# Fitting a nanobody to methylated-DNA--[protein]-cysteine S-methyltransferase

How does a binder grip a surface where greasy and charged groups lie side by side? This site on methylated-DNA--[protein]-cysteine S-methyltransferase mixes them across strands, loops and a helical stretch. A nanobody must cover the nonpolar side chains while offering partners to any polar groups it cuts off from water.

Target sequence: MANEIVYGFAETPFGTIIVARTIDGICDLQFLGWNRMEVIHELASHWGVYTPTTQNDLMADTVKRVIFDEYDHPLKLDLQGTDFQKKVWSELLKVKKGETLSYQELAERIDQPKAVRAVASAVAENRIAMLVPCHRIIHKDGTTGEYHWGRELKKQLLEWEKKTVDNA

Starting nanobody: QLQLVESGGGLVQAGGSMRLSCAASGFTYYYTIGWHRQAPGKQRELVAKILDSLTRYDDSVKGRFTISRDNTKNTVYLQMNSLKVEDTAVYYCAADEAYILDTSEYWGQGTQVTVSS

Predicted starting complex, target first:
Amino acid sequence: MANEIVYGFAETPFGTIIVARTIDGICDLQFLGWNRMEVIHELASHWGVYTPTTQNDLMADTVKRVIFDEYDHPLKLDLQGTDFQKKVWSELLKVKKGETLSYQELAERIDQPKAVRAVASAVAENRIAMLVPCHRIIHKDGTTGEYHWGRELKKQLLEWEKKTVDNA
Amino acid sequence: QLQLVESGGGLVQAGGSMRLSCAASGFTYYYTIGWHRQAPGKQRELVAKILDSLTRYDDSVKGRFTISRDNTKNTVYLQMNSLKVEDTAVYYCAADEAYILDTSEYWGQGTQVTVSS
């Protein structure tokens, strides 16, 4: 189903990101990585944007500054998914910088303790990196686990967040 | 200084057309700009809003009203066609600074639109 979006690019300490929003809020945020064109194509296909109507890198830079540069600016999110996915993602929003939860703990918080695999799938299907902090969900044994944008990036983000909180 | 100035209101017969203008000045950040209206005895309600090329309309005006933006004049327009008596209201231009600290809604003074039968 096609949605009208605006998208843009910003540079972060962890690489280039693409940010997309609807009139209701940010709906997509992805690290481009080494497979830049595959990420851009998938995003365009997902939102039905085969002929981009608007690119706004200032919008993307504002979002980058909120995430990485301590710019205190409220951002609206447009979470699009199943009811179950949105329940998982809404609970993720409560996990603060410098904190982590296990997948089991997340399942318990949404009152679905038997649905750990479904919770893990929803976490992995998050399209909005950082703002919906799926990187803060780790295995119960403390191992980092997988990340949509790469396991090494997840480790780096967690380390960066810990240092940021410790230095505050 | 951030300012919104509406113009274009007045009296029109049902079935007619009218265009409202909202001149925005001093806005240096990314803003959603929209039109709201308040009929006598009712709460102010969103009519339409625009952000870049993105628009949203209240269901009661879809197909009759069109919001547009002229970036060269920093002006947002509301083209109102097939007007009905129930469209009678004070129309306000408003800006939402969704990307700025201390988010504030900025409002114009309003312009009266009266649709007579």
């Amino acid at each position: 189903m096609a949605n009208e979006i605006v998208y843009g690019f910003a540079e972060t300490p962890f690489g280039t990101i693409i940010v997309a929003r609807t009139i209701d809020g940010i709906c997509d945020l992805q690290f481009l990585g080494w497979n830049r064109m595959e990420v851009i194509h998938e995003l365009a296909s997902h939102w039905g944007v085969y002929t981009p109507t608007t690119q706004n890198d200032l919008m993307a830079d504002t979002v980058k500054r909120v995430i990485f540069d301590e710019y205190d600016h409220p951002l609206k999110l447009d979470l699009q998914g199943t009811d179950f996915q949105k329940k998982v993602w809404s609970e993720l929003l409560k996990v603060k910088k410098g904190e982590t939860l296990s997948y089991q703990e997340l399942a318990e918080r949404i009152d679905q303790p038997k649905a750990v695999r479904a919770v893990a799938s929803a976490v992995a299907e998050n399209r909005i990196a950082m703002l919906v902090p799926c990187h803060r969900i780790i295995h119960k044994d403390g191992t980092t686990g997988e990340y949509h944008w790469g396991r090494e990036l997840k480790k780096q983000l967690l380390e960066w967040e810990k240092k940021t909180v410790d230095n505050a | 200084q951030l300012q919104l100035v509406e113009s274009g209101g007045g009296l029109v017969q049902a079935g007619g057309s009218m265009r409202l203008s909202c001149a925005a000045s001093g806005f240096t950040y990314y803003y959603t700009i929209g039109w709201h209206r308040q009929a006598p005895g009712k709460q102010r309600e969103l009519v339409a809003k625009i952000l870049d090329s993105l628009t949203r309309y209240d269901d009661s005006v879809k197909g009759r009203f069109t919001i547009s933006r002229d970036n060269t004049k920093n002006t947002v327009y509301l083209q109102m066609n097939s007007l009905k008596v129930e469209d009678t209201a004070v129309y306000y231009c408003a800006a939402d600074e969704a990307y700025i600290l201390d988010t504030s809604e900025y409002w114009g003074q309003g312009t009266q639109v009266t649709v007579s039968s």

Nothing here was measured: both structures and outcomes come from a model that predicts protein structure. Each mutant is made from, and compared with, the current lead, initially the starting nanobody. Numbering runs sequentially along each chain, without an antibody scheme.

## 1. Ser53→Arg

What happens when a small serine in the nanobody's CDR2 loop becomes arginine? The mutant is predicted to bind worse. Ser53 hydrogen-bonds to target Thr54, whereas the arginine version cannot be placed reliably. A long, charged chain may be unable to reproduce that close-range bond.

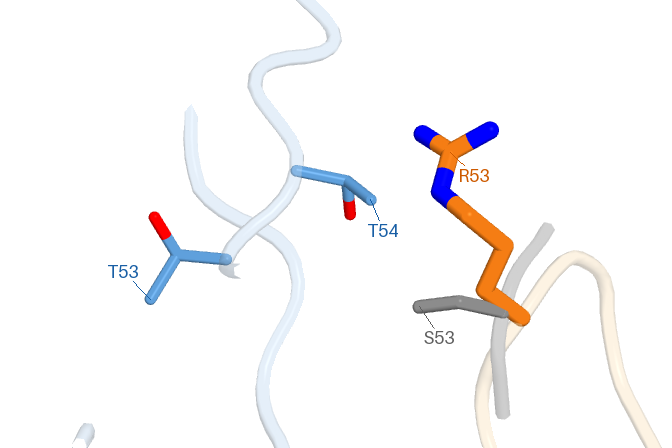
Ser53→Arg near target Thr53 and Thr54, with the old side chain gray, the new one orange and target residues blue. The close-ups each come from a single predicted structure, whose polar contacts are dashed; the text goes by what most predictions agree on, which may be fewer bonds.

## 2. Leu54→Arg

And arginine one position along? Predicted binding is worse. Leu54 nestles against target Glu4, Ile5, Val6, Thr22 and Ile23, and the mutant yields no trustworthy complex. Despite the nearby glutamate, this partly greasy patch probably accommodates a charge poorly.

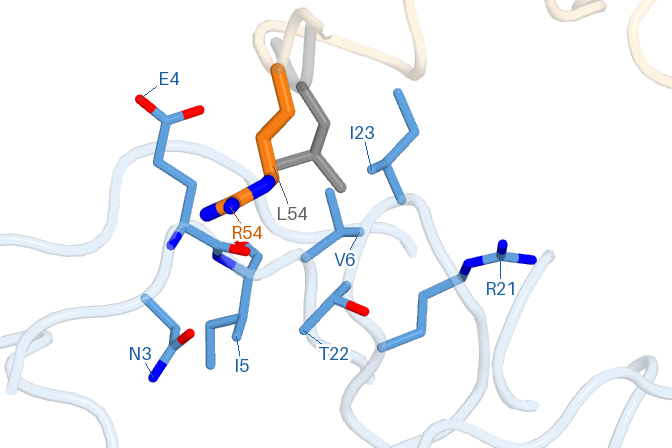
Leu54→Arg, laid onto the earlier pose, near target Glu4, Val6 and Ile23.

## 3. Leu54→Phe

Suppose position 54 stays hydrophobic, as phenylalanine? This too is predicted to bind worse. Leucine's fit around target Val6 and Ile23 gives way to an uncertain placement, suggesting that shape matters as well as greasiness.

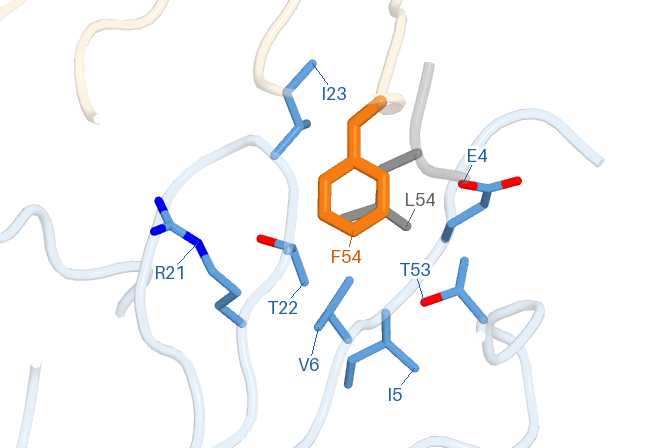
Leu54→Phe beside target Ile5, Val6 and Ile23.

## 4. Tyr30→Val

In CDR1, what comes of trading tyrosine for valine? The model expects worse binding. Tyr30 rests against target Asn56, and with valine no dependable arrangement emerges. The shorter side chain may fail to reach the surface.

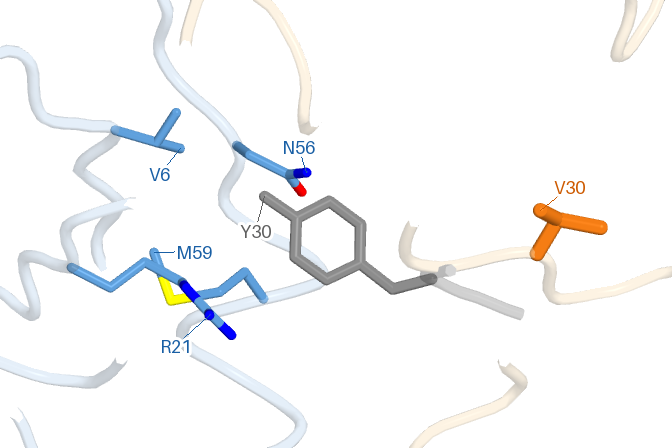
Tyr30→Val, laid onto the earlier pose, near target Asn56 and Met59.

## 5. Tyr30→Ile

How does isoleucine, one carbon larger, fare there? It is also predicted to bind worse, so the starting design remains the current lead. Placement is again unresolved. Perhaps a branched aliphatic group cannot replace a long, flat, polar-tipped one against target Asn56.

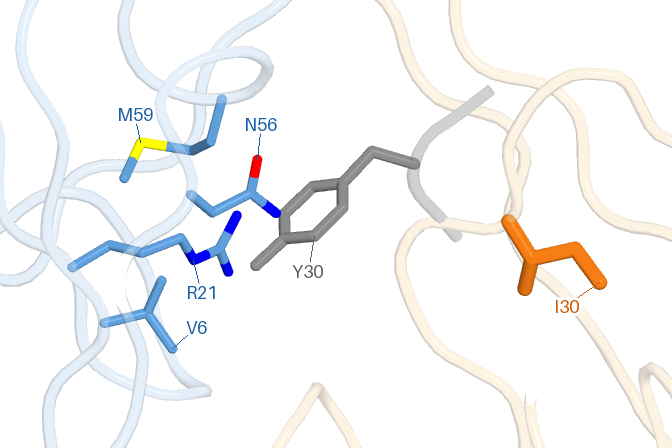
Tyr30→Ile, laid onto the earlier pose, near target Asn56 and Met59.

## 6. Tyr99→Ile

What does the same exchange do in CDR3? This mutant is predicted to bind better and becomes the current lead. Tyr99 touches target Arg21, Thr62 and Leu75 and makes a backbone hydrogen bond to target His73, yet Ile99 has no consistent partner. Instead the nanobody shifts, bringing its Glu97 and Leu101 against target Pro74 and its Ile100 against target Lys76. Removing the ring may let the whole loop settle more favorably.

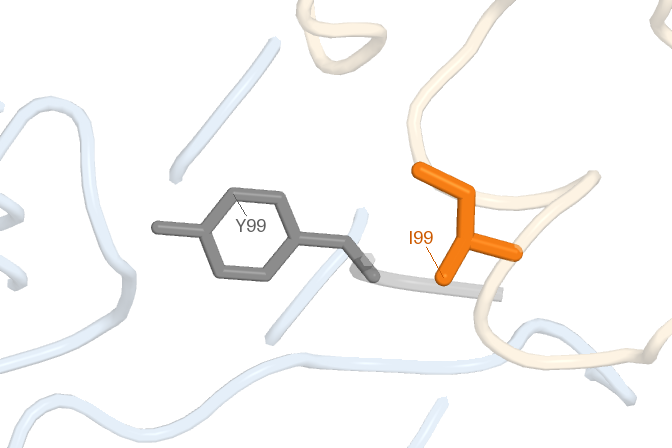
Tyr99→Ile, with the old binder laid onto the new pose and no target residue near enough to draw.

## 7. Leu51→His

Back in CDR2, what if leucine 51 becomes histidine? Binding is predicted to be far worse. Leu51 lies against target Arg21 and Ile23, while the mutant has no credible docking. Arginine's stem is hydrocarbon, so both neighbors plausibly suit leucine better than a polar ring.

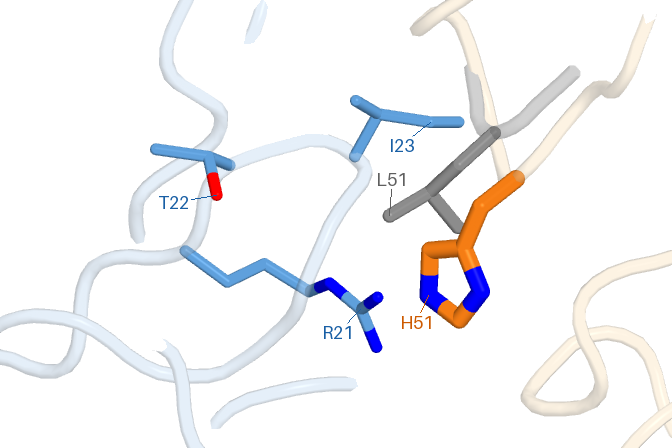
Leu51→His beside target Arg21, Thr22 and Ile23.

## 8. Tyr29→Asn/Ile100→Leu

What follows from changing CDR1 and CDR3 together? The pair is predicted to bind better, and both mutations are carried forward. Tyr29 only grazes target Leu58, and Asn29 finds no lasting contact. Position 100 moves from target Pro74 and Lys76 to the rings of target Tyr71 and His73, which leucine's more distant branch point may suit.

As the nanobody repositions, its Glu97 leaves target Pro74 for a backbone hydrogen bond to target Lys76, its Ala98 makes one to target Arg21, and its Ile99 reaches target Met59. Its Lys49 also escapes the like charge of target Lys76. Neither mutation can take sole credit.

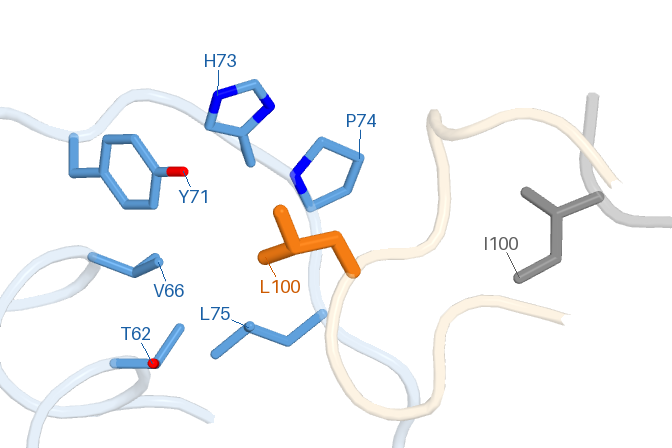
Ile100→Leu, with the old binder laid onto the new pose, near target Tyr71, His73 and Pro74.

## 9. Tyr30→Leu

How does leucine do at position 30? Far worse binding is predicted. Tyr30 now leans on target Met59, but Leu30 merely brushes target Pro74 in a shifted complex. Nanobody Tyr31 picks up target Pro74, Leu75 and Lys76, while nanobody Asp52 loses target Val6, Thr54 and Asn56. Tyr30 may help set the overall orientation.

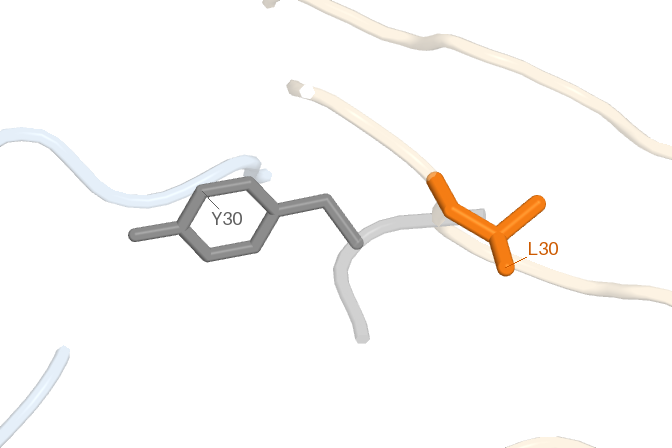
Tyr30→Leu, with the old binder laid onto the new pose and no target residue near enough to draw.

## 10. Ser53→Arg/Leu100→Ile

What about arginine at 53 with isoleucine restored at 100? The combination is predicted to bind far worse. Arg53 lies against target Thr53 in place of serine's hydrogen bond to target Thr54. Ile100 trades target Tyr71 and His73 for a main-chain hydrogen bond with target Pro74. Arginine's earlier showing makes it a suspect, but either mutation could contribute.

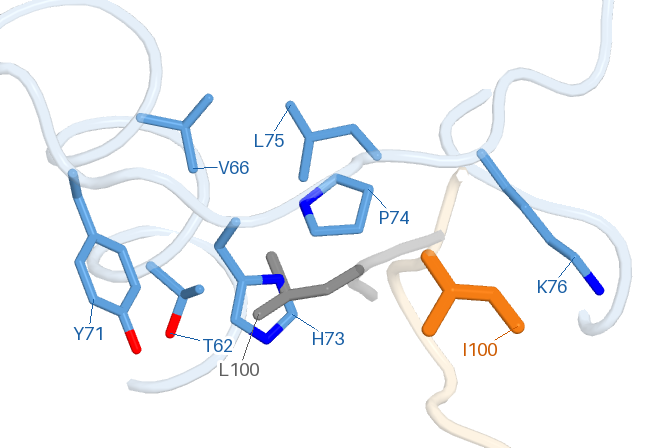
Leu100→Ile near target Tyr71, His73 and Pro74.

## 11. Leu54→Asn

What does a polar side chain of roughly leucine's size do at 54? The model predicts far worse binding. Asn54 hydrogen-bonds to the backbone of target Glu4 and still touches target Ile23, but gives up target Ile5, Val6 and Thr22. Nanobody Asp52 loses its partners too. The new bond apparently cannot repay the lost packing.

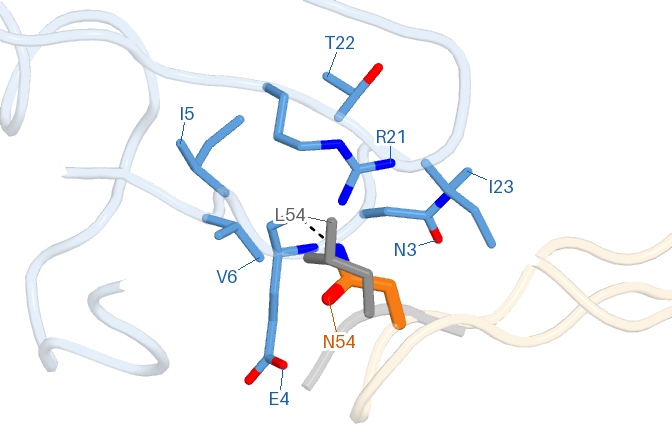
Leu54→Asn among target Glu4, Ile5, Val6 and Ile23.

## 12. Ile99→Val

How much does one carbon matter at 99? The valine mutant is predicted to bind far worse. Ile99 now contacts target Met59 and Thr62 and shares a main-chain hydrogen bond with target Lys76. Val99 meets target His73 and Leu75 instead. Nanobody Leu100 loses target Tyr71, and nanobody Asp52 and Ser53 lose target Thr54, so isoleucine's reach may help seat both loops.

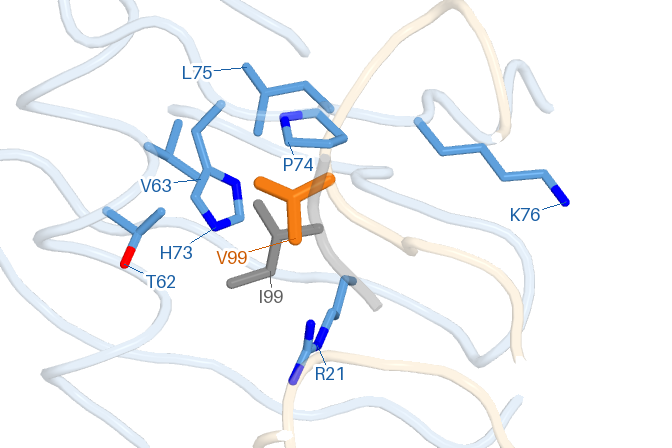
Ile99→Val near target Thr62, His73 and Leu75.

## 13. Asp96→Glu

And adding one carbon to an acid in CDR3? Predicted binding is better, making this the current lead. Both acids form a salt bridge with target Lys76, and nanobody Ile99 gains contact with target Leu75. The longer tether may preserve the charge pair while letting the loop sit more comfortably.

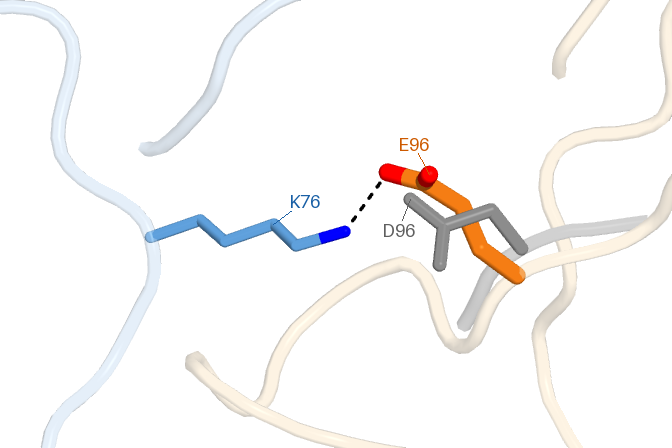
Asp96→Glu beside target Lys76.

## 14. Arg56→Phe

What if CDR2's arginine becomes an uncharged ring? Predicted binding is about the same, and the current lead keeps arginine. Both side chains touch target Ile23, but phenylalanine forfeits the salt bridge to target Asp24, while nanobody Glu96 gains packing against target Lys76. The lost bridge may be worth little, or the packing may compensate.

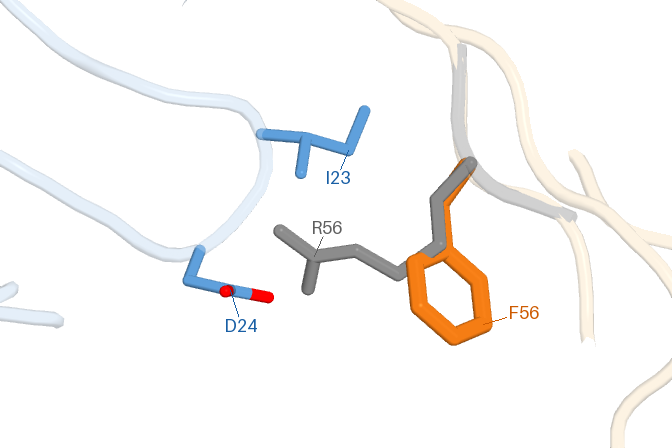
Arg56→Phe beside target Ile23 and Asp24.

## 15. Asp52→Asn

What happens when CDR2's aspartate keeps its shape but loses its charge? The mutant is predicted to bind far worse. Asp52 fits against target Val6 and Thr54 and hydrogen-bonds to target Asn56. Asn52 only skims target Val6 and Asn56, and nanobody Leu101 loses its backbone bond to target His73. Replacing an acceptor oxygen with a donor group may upset the local hydrogen bonding.

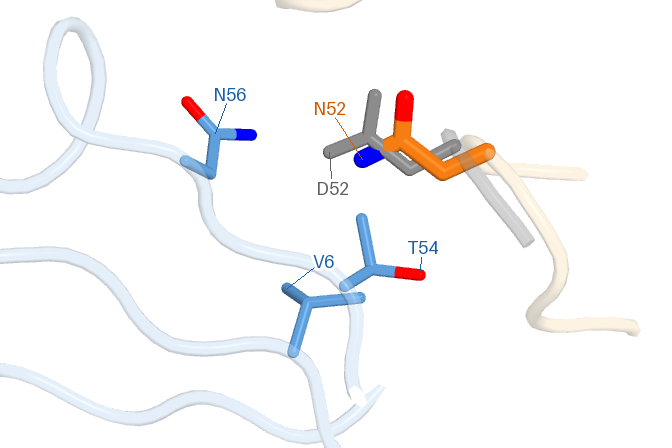
Asp52→Asn near target Val6, Thr54 and Asn56.

## 16. Ala98→Gly

What does removing a methyl group do at this CDR3 position? The computed result is far worse binding. Ala98's backbone hydrogen bond to target Arg21 is replaced by a main-chain bond between Gly98 and target Leu75. Glycine's flexibility may loosen a loop shape that alanine supports.

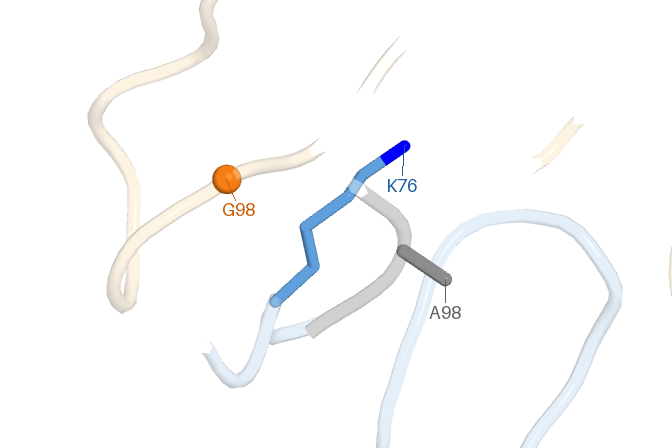
Ala98→Gly, with the old binder laid onto the new pose, near target Lys76.

## 17. Ile50→Val/Leu54→Tyr

Suppose one CDR2 side chain shrinks while another grows? This mutant is predicted to bind far worse. Position 50 scarcely meets target Ile23 either way. Tyr54 leaves most of leucine's patch for target Asn3 and Glu4, bonding to the latter's backbone. Nanobody Asp52 gains a salt bridge with target Arg21, but hydrogen bonds to target Asn56, Thr54 and Arg21 disappear. The bulky tyrosine is the likelier cause, though it is not tested alone.

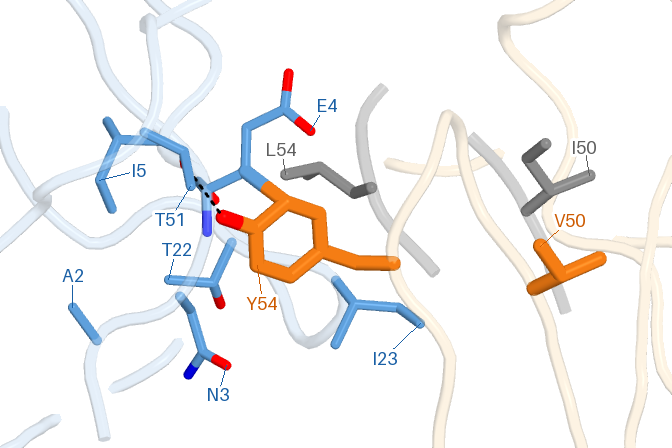
Ile50→Val/Leu54→Tyr near target Asn3, Glu4 and Ile23.

## 18. Glu97→Leu

What if CDR3's glutamate 97 becomes hydrophobic? The prediction is far worse binding, and the current lead stands. Glu97 hydrogen-bonds to target Lys76 through the backbone, and the mutant cannot be positioned with confidence. Leucine could in principle keep such a bond, so the contacts do not explain this result.

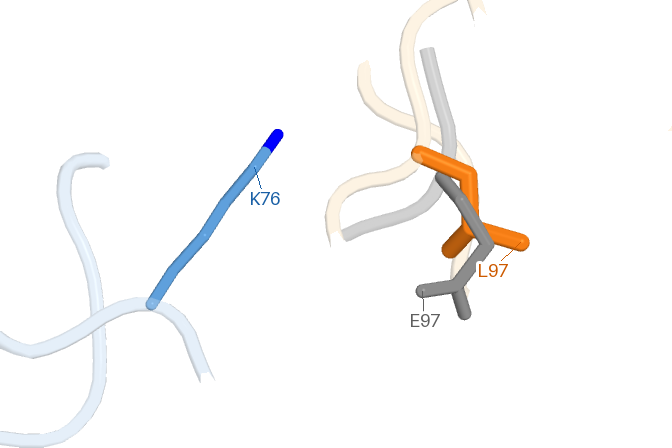
Glu97→Leu, laid onto the earlier pose, near target Lys76.

## What this target wants from a binder

The best design in the series carries Tyr29→Asn/Asp96→Glu/Tyr99→Ile/Ile100→Leu. It is predicted to bind far better than the start, with a confidently modelled interface.

Its sequence: QLQLVESGGGLVQAGGSMRLSCAASGFTNYYTIGWHRQAPGKQRELVAKILDSLTRYDDSVKGRFTISRDNTKNTVYLQMNSLKVEDTAVYYCAAEEAILLDTSEYWGQGTQVTVSS

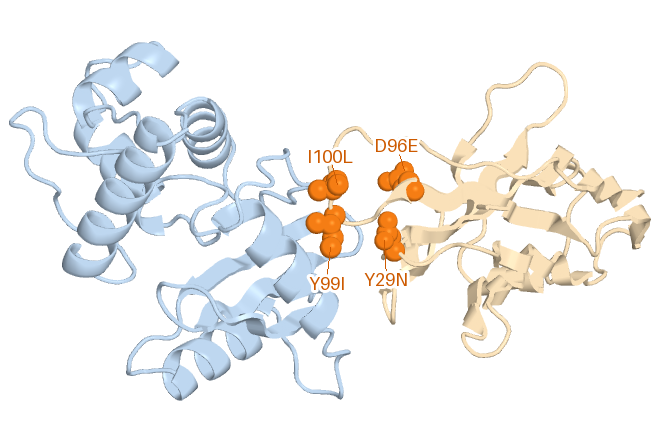
The whole final complex, with the target pale blue, the binder pale orange and side chains that differ from the start as orange spheres.

In CDR2, the predictions favor leucine at 54 for the patch around target Val6 and Ile23, and leucine at 51 against target Arg21. Between them, the short polar Asp52 and Ser53 supply hydrogen bonds to target Asn56 and Thr54. Position 56 accepts either arginine or phenylalanine. In CDR1, tyrosine at 30 is preferred to every aliphatic replacement tried.

In CDR3, they favor glutamate at 96 to pair with target Lys76, and isoleucine at 99 against target Met59, Thr62 and Leu75. Leucine at 100 fits beside target Tyr71 and His73, although its support comes only from paired mutations. Nanobody Glu97, Ala98 and Leu101 secure the loop through backbone hydrogen bonds.

The predictions argue against polar or aromatic replacements for the CDR2 leucines, asparagine at 52, arginine at 53, leucine at 97 and trimming at 98 or 99. They favor side chains that keep both loops seated together, since a new local contact often comes at the price of others across the interface.